Interviewer: The target is a bacterial DUF493 domain-containing protein, with this sequence: MDEKKLNQLKAVLDETMEWPSPYVFKFIVPVDQKESLIALVGDADVSFRPSKKGNYMSITVKKHLQSSEDVITIYLRVSSIEGIISL

The starting nanobody, numbered sequentially along its chain, is: QVQLVEYGGGSVQAGGYLRLSCVASGSTSSIFIQGWYRQAPGKERELVASITNSGVLSYADSVKGRFTISRDNAKNTVYLQMNSLKPEDTAVYYCAAVTRGEDYTRYWGQGTQVTVSS

Designer: All structures and effects on binding here are computed, not measured.

Interviewer: What happens with S50K in CDR2 and Y104Q in CDR3?

Designer: That design is predicted to bind more weakly, so the starting sequence remains the current lead. Binder K50 keeps serine's hydrogen bond to the backbone of target T16. Binder Y104 lies against K5, Q8 and L9 on a target helix, whereas glutamine finds no stable contact, and the pose shifts. Losing that broad ring may be part of the cost.

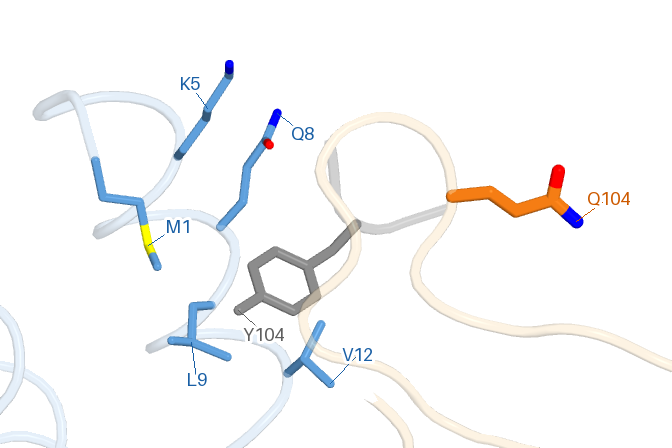
Y104Q near target K5, Q8 and L9, with the old side chain gray, the new one orange and target residues blue. Throughout, dashed lines are the polar contacts of just the one model drawn; the text follows the consensus of the predictions, so the two can differ.

Interviewer: And S54D in CDR2 with D103E in CDR3?

Designer: The pair is predicted to bind more tightly and becomes the current lead. Binder D54 still touches V24 on the target's strand, as serine does, and its negative charge adds a salt bridge to neighboring K26. Binder E103 only grazes target Q8, which aspartate rests against. The salt bridge is a plausible explanation, though neither substitution appears alone.

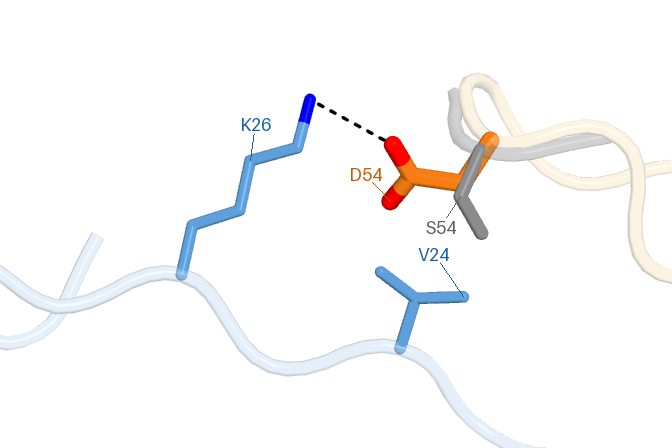
S54D beside target V24 and K26.

Interviewer: What about F32Y in CDR1 with Y104W?

Designer: Predicted binding is much weaker. Binder F32 sits against the target helix's hydrophobic L9, V12 and L13, but the more polar tyrosine leaves them and merely brushes Y23 and V24. Binder W104 retains target L9 and V12 while losing K5 and Q8. Both rings apparently give up contacts with little in return.

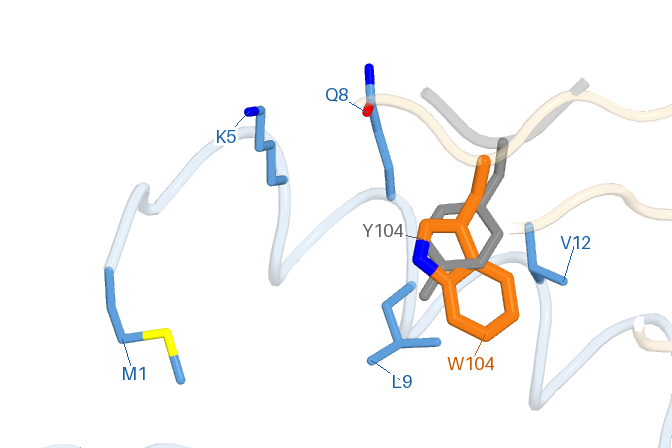
Y104W near target K5, Q8, L9 and V12.

Interviewer: How does S58I in CDR2 fare with Y104L?

Designer: It is predicted to bind far more weakly. In the current lead, binder S58 touches target loop residues M17 and E18 and hydrogen-bonds to the E18 backbone. Isoleucine's side chain cannot make that bond, and leucine lacks the flat ring of binder Y104. No reliable pose emerges, so the new contacts are unknown.

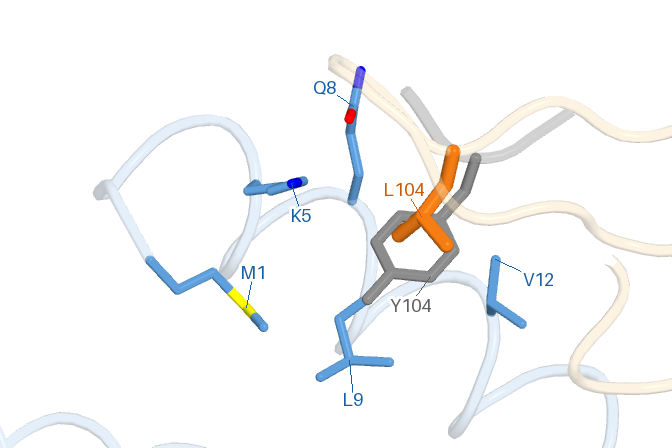
Y104L with target K5, Q8, L9 and V12.

Interviewer: What do T52M and D54I, both in CDR2, do?

Designer: They are expected to weaken binding greatly. Binder T52, which rests on target M17, gets longer, and binder D54 loses the charge that pairs with target K26. Either could matter, but the model cannot place this binder with confidence.

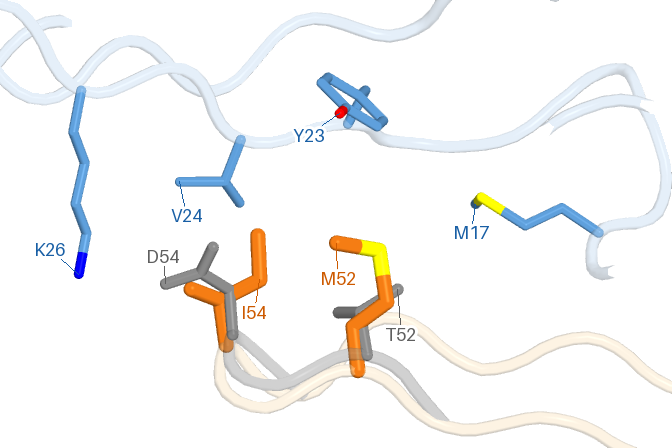
D54I and T52M laid onto the earlier design's pose, near target M17, V24 and K26.

Interviewer: Suppose CDR2 takes S58T and Y59T.

Designer: Weaker binding is predicted. Binder T58 still touches target M17 and E18 but loses the backbone hydrogen bond despite keeping a hydroxyl, perhaps because branching changes its orientation. Binder position 59 hardly reaches target E18 with either residue. The binder's framework D61 also comes near E18, putting like charges together.

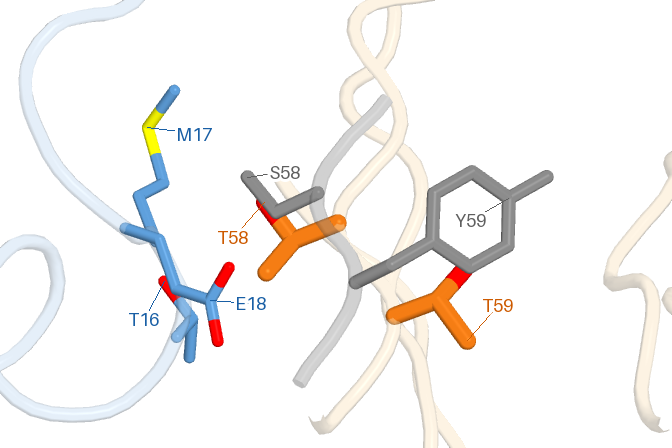
S58T and Y59T beside target T16, M17 and E18.

Interviewer: What is the outcome for S58R with Y104F?

Designer: This design is predicted to bind much more weakly. Binder R58 trades serine's bond to target E18 for bonds to the E15 and M17 backbones. Binder F104 keeps most of tyrosine's helix contacts but loses target V12, and binder V56 leaves target P22. These mixed changes do not explain so large a drop.

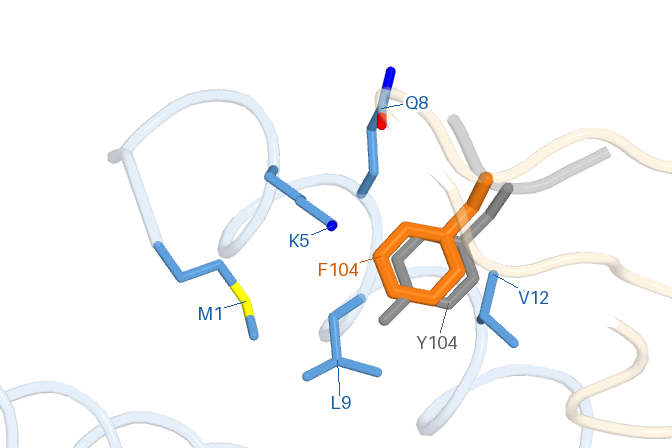
Y104F near target K5, Q8, L9 and V12.

Interviewer: And S58N with R106K in CDR3?

Designer: The model predicts weaker binding. Binder N58 hydrogen-bonds to the target backbone at T16 instead of E18, while K106, positive like arginine, preserves the salt bridge to target E15. The binder's framework Y37 loses its bond to the E15 backbone, so the rearranged hydrogen bonds may be less favorable.

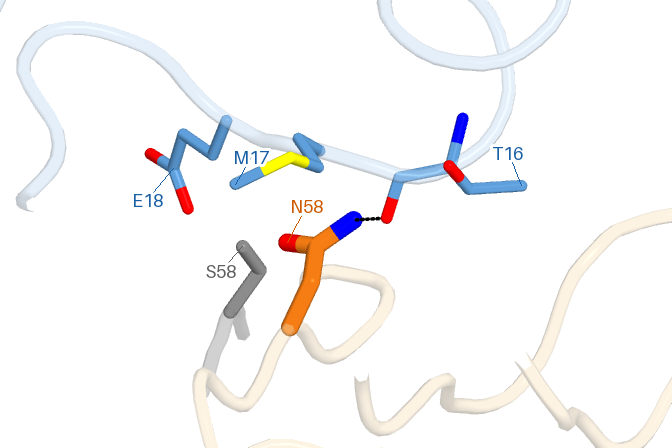
S58N beside target T16, M17 and E18.

Interviewer: How about S50R with Y104F?

Designer: Binding is predicted to be far weaker, with no dependable pose. Arginine might crowd the spot where the binder's small S50 bonds to target T16, and phenylalanine removes the hydroxyl from binder Y104 at the target helix. Their effects cannot be separated.

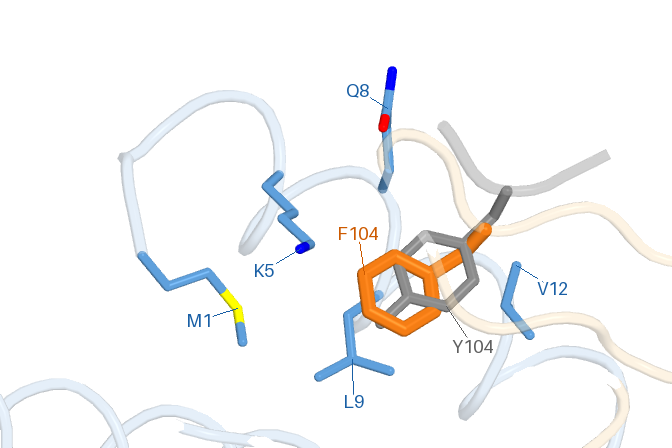
Y104F with target K5, Q8, L9 and V12.

Interviewer: What comes of F32A with R106W?

Designer: A large loss of binding is predicted. Alanine removes the binder ring that covers target L9, V12 and L13, and tryptophan cannot form the salt bridge to target E15. Binder W106 instead meets target I38, G42 and D43, while A32 skims target E35. This suggests the original site no longer holds the binder in place.

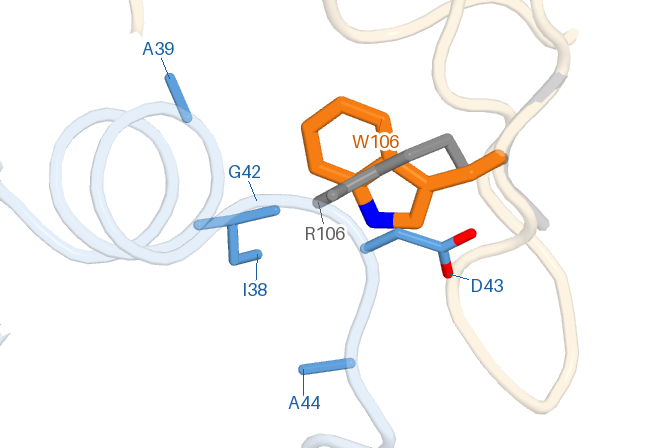
R106W near target I38, G42 and D43, with the old binder laid onto the new pose.

Interviewer: Take I33L in CDR1 and G101N in CDR3.

Designer: Together they are predicted to bind much more weakly. Binder I33 touches target T16 and M17, but leucine reaches only T16. Binder G101 bonds through its backbone to target K5, which asparagine scarcely contacts. Binder Y104 also loses its bond to target Q8 and its contact with V12, so glycine's flexibility may help seat CDR3.

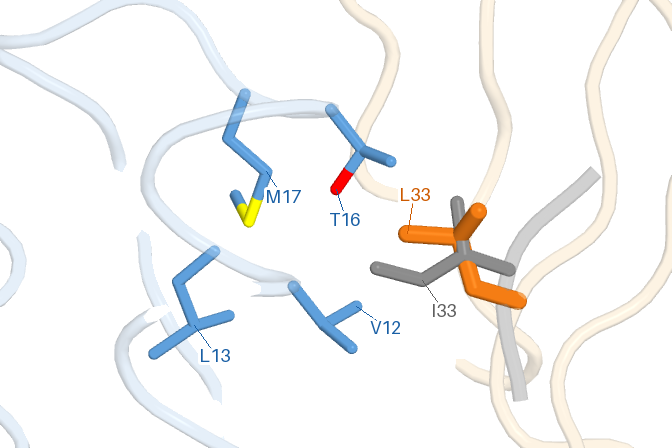
I33L near target V12, L13, T16 and M17.

Interviewer: What about Q34M in CDR1 with E102P in CDR3?

Designer: Predicted binding is essentially unchanged, and the current lead stays. Binder position 34 has no lasting contact either way. Binder E102 only brushes target K5, whereas proline's nonpolar ring settles against target M1, Y75 and S86. Meanwhile, binder F32 moves from target L9, V12 and L13 to M17 and Y23. The gains and losses may cancel.

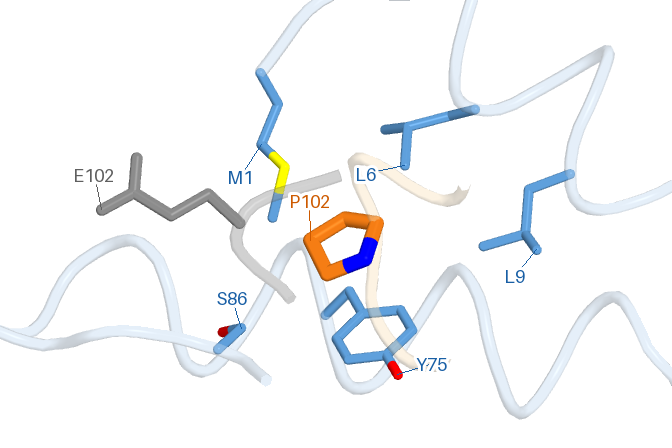
E102P near target M1, Y75 and S86, with the old binder laid onto the new pose.

Interviewer: And S50Q with Y104Q?

Designer: That combination is expected to bind far more weakly. It lengthens the binder side chain that bonds to target T16 and removes the aromatic ring from the target helix. The predicted pose is too uncertain to show what either glutamine touches.

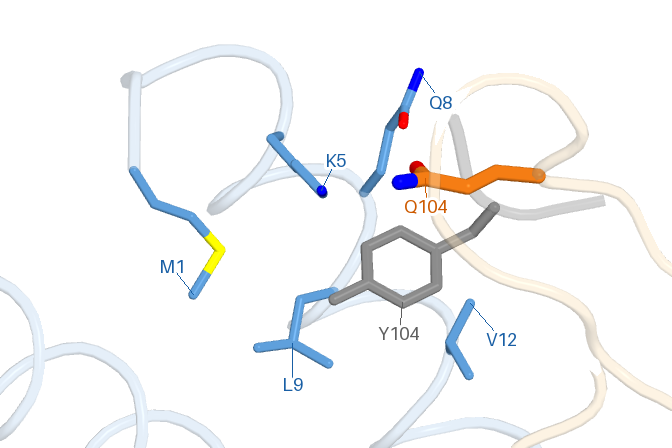
Y104Q laid onto the earlier design's pose, near target K5, Q8, L9 and V12.

Interviewer: How do I33N and Y59Q fare?

Designer: They are predicted to weaken binding. Binder N33 gains a hydrogen bond to target T16 but loses isoleucine's contact with M17, possibly a poor trade beside a hydrophobic residue. Binder Q59, like tyrosine, stays at the fringe of target E18. Binder R100 gains a bond to the target's L87 backbone but approaches its similarly charged K5.

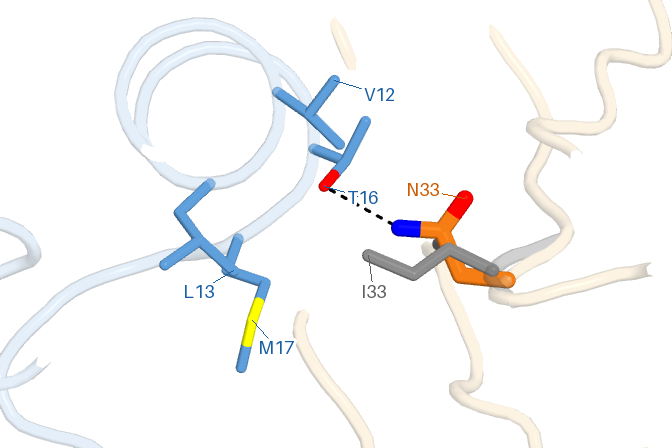
I33N beside target T16 and M17.

Interviewer: What does F32Y do with E102P?

Designer: This design is predicted to bind more tightly, making it the current lead. The pose shifts, and binder Y32 leaves the helix for target Y23 and V24, hydrogen-bonding to the V24 backbone as phenylalanine's side chain cannot. Binder P102 again meets target M1, Y75 and S86, although binder D54 loses its salt bridge to target K26. Neither substitution improves the prediction with its earlier partner, so proline may support a pose that suits tyrosine.

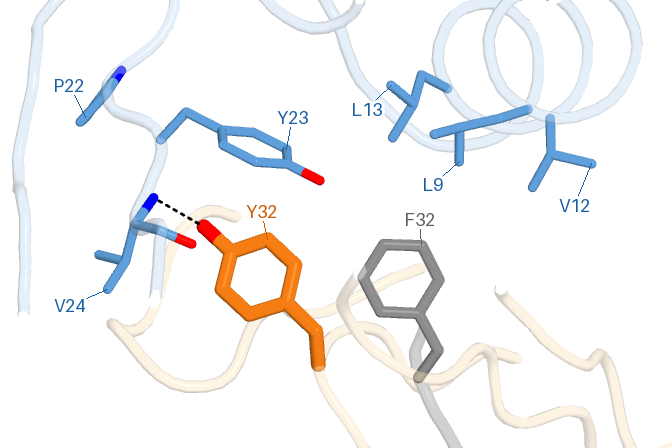
F32Y among target L9, V12, L13, Y23 and V24.

Interviewer: From there, what about S50G with P102A?

Designer: Much weaker binding is predicted. Glycine removes the binder's hydrogen bond to target T16, and alanine gives up proline's contacts with target M1, Y75 and S86. The pose moves, and binder Y32 loses its bond to target V24, consistent with the loops depending on each other.

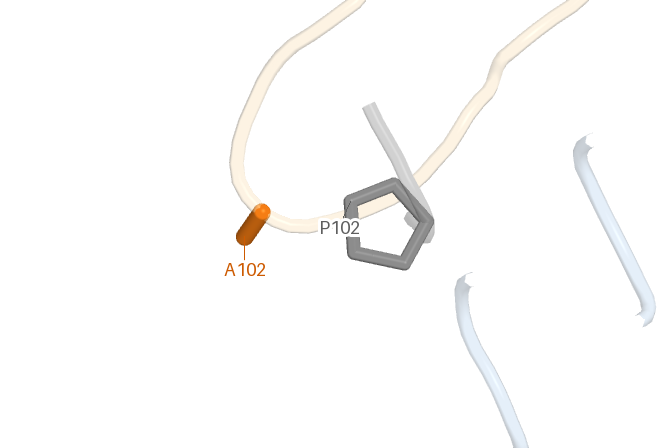
P102A, with the old binder laid onto the new pose and no target residue close enough to draw.

Interviewer: And Y32S with P102A?

Designer: It is predicted to bind far more weakly. Binder S32 has a hydroxyl but probably lacks the reach to replace tyrosine at target Y23 and V24, and it makes no consistent contact. Binder A102 keeps target M1 and Y75 but loses S86.

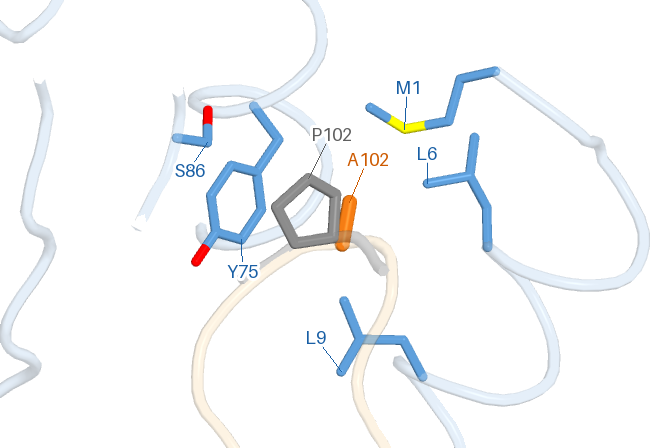
P102A near target M1, Y75 and S86.

Interviewer: What happens with S58R and Y104W?

Designer: Predicted binding is tighter, and this becomes the current lead. Where serine touches only target E18, binder R58 spans T16, M17 and E18 and bonds to the backbones of D14, E15 and M17. Arginine's hydrogen-bond donors suit the exposed carbonyls at a helix's end. Binder W104 keeps tyrosine's contacts with target K5, Q8, L9 and V12 and adds a bond to the K5 backbone. Both substitutions appear in poorer designs earlier, so their value probably depends on their partners or the shifted pose.

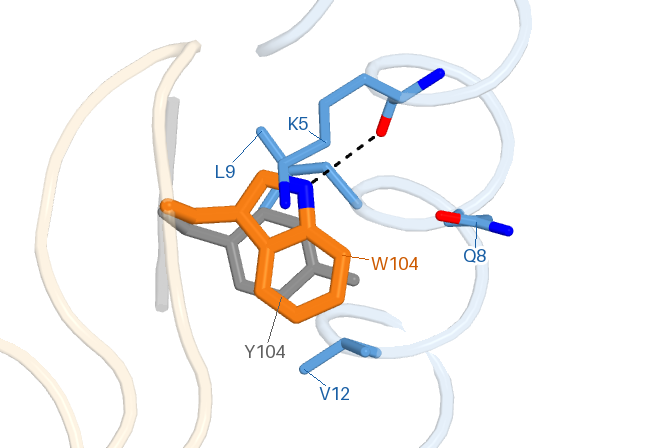
Y104W against target K5, Q8, L9 and V12.

Interviewer: How about Y32F with R100F in CDR3?

Designer: The pair is predicted to bind more weakly. Binder Y32 and R100 both hydrogen-bond to the backbone of target V24, and neither phenylalanine does. Binder F32 touches target M17 and Y23, while F100 keeps K26 and rests on V24. Those contacts, and a new backbone bond from binder G101 to target L87, apparently do not compensate.

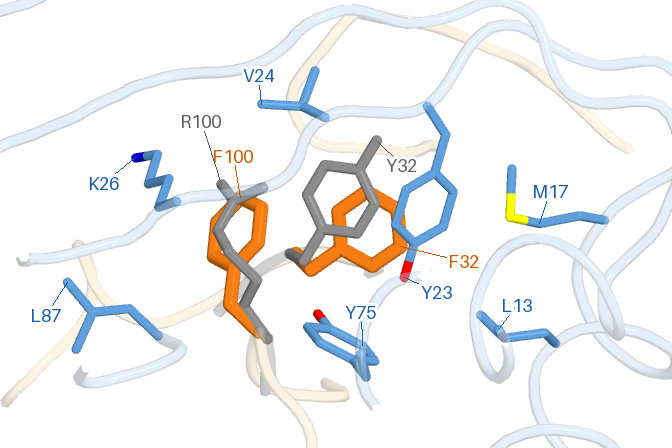
R100F and Y32F near target M17, Y23, V24, K26 and L87.

Interviewer: Which design is best overall?

Designer: The one carrying F32Y, S54D, S58R, E102P, D103E and Y104W. It has a confidently modelled interface and is predicted to bind much more tightly than the start.

Its sequence is: QVQLVEYGGGSVQAGGYLRLSCVASGSTSSIYIQGWYRQAPGKERELVASITNDGVLRYADSVKGRFTISRDNAKNTVYLQMNSLKPEDTAVYYCAAVTRGPEWTRYWGQGTQVTVSS

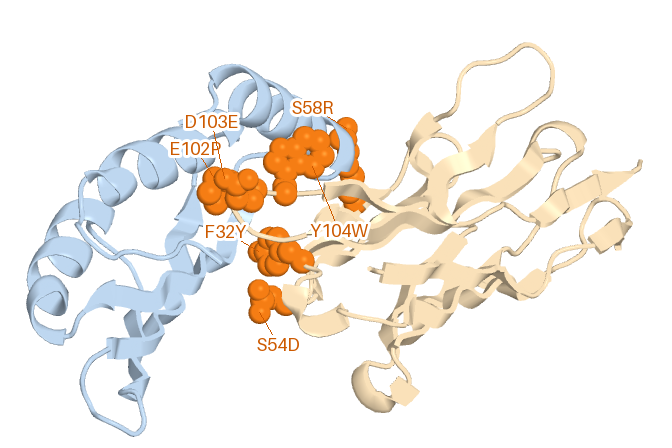
The final complex, with the target pale blue, the binder pale orange and side chains that differ from the start as orange spheres.

Interviewer: What does this target want from a binder?

Designer: The predictions favor covering its helix, the following loop and the strand together. For the helix, they favor a large aromatic at binder 104 against target K5, Q8, L9 and V12, and arginine at 106 paired with target E15. Around target T16 and M17, they favor isoleucine at binder 33, serine at 50 and, in the final setting, arginine at 58 bonding to the backbone.

At the strand, binder Y32 and R100 supply hydrogen bonds to target V24, while binder G101 and P102 fit against target Y75. Binder D54 stays on target V24, but its salt bridge does not survive the change of pose.

The predictions disfavor designs that remove the rings at binder 32, 102 or 104, replace S50, or lose the charge at 106. Because the substitutions all come in pairs, these preferences are inferences, and each is best judged alongside its partners.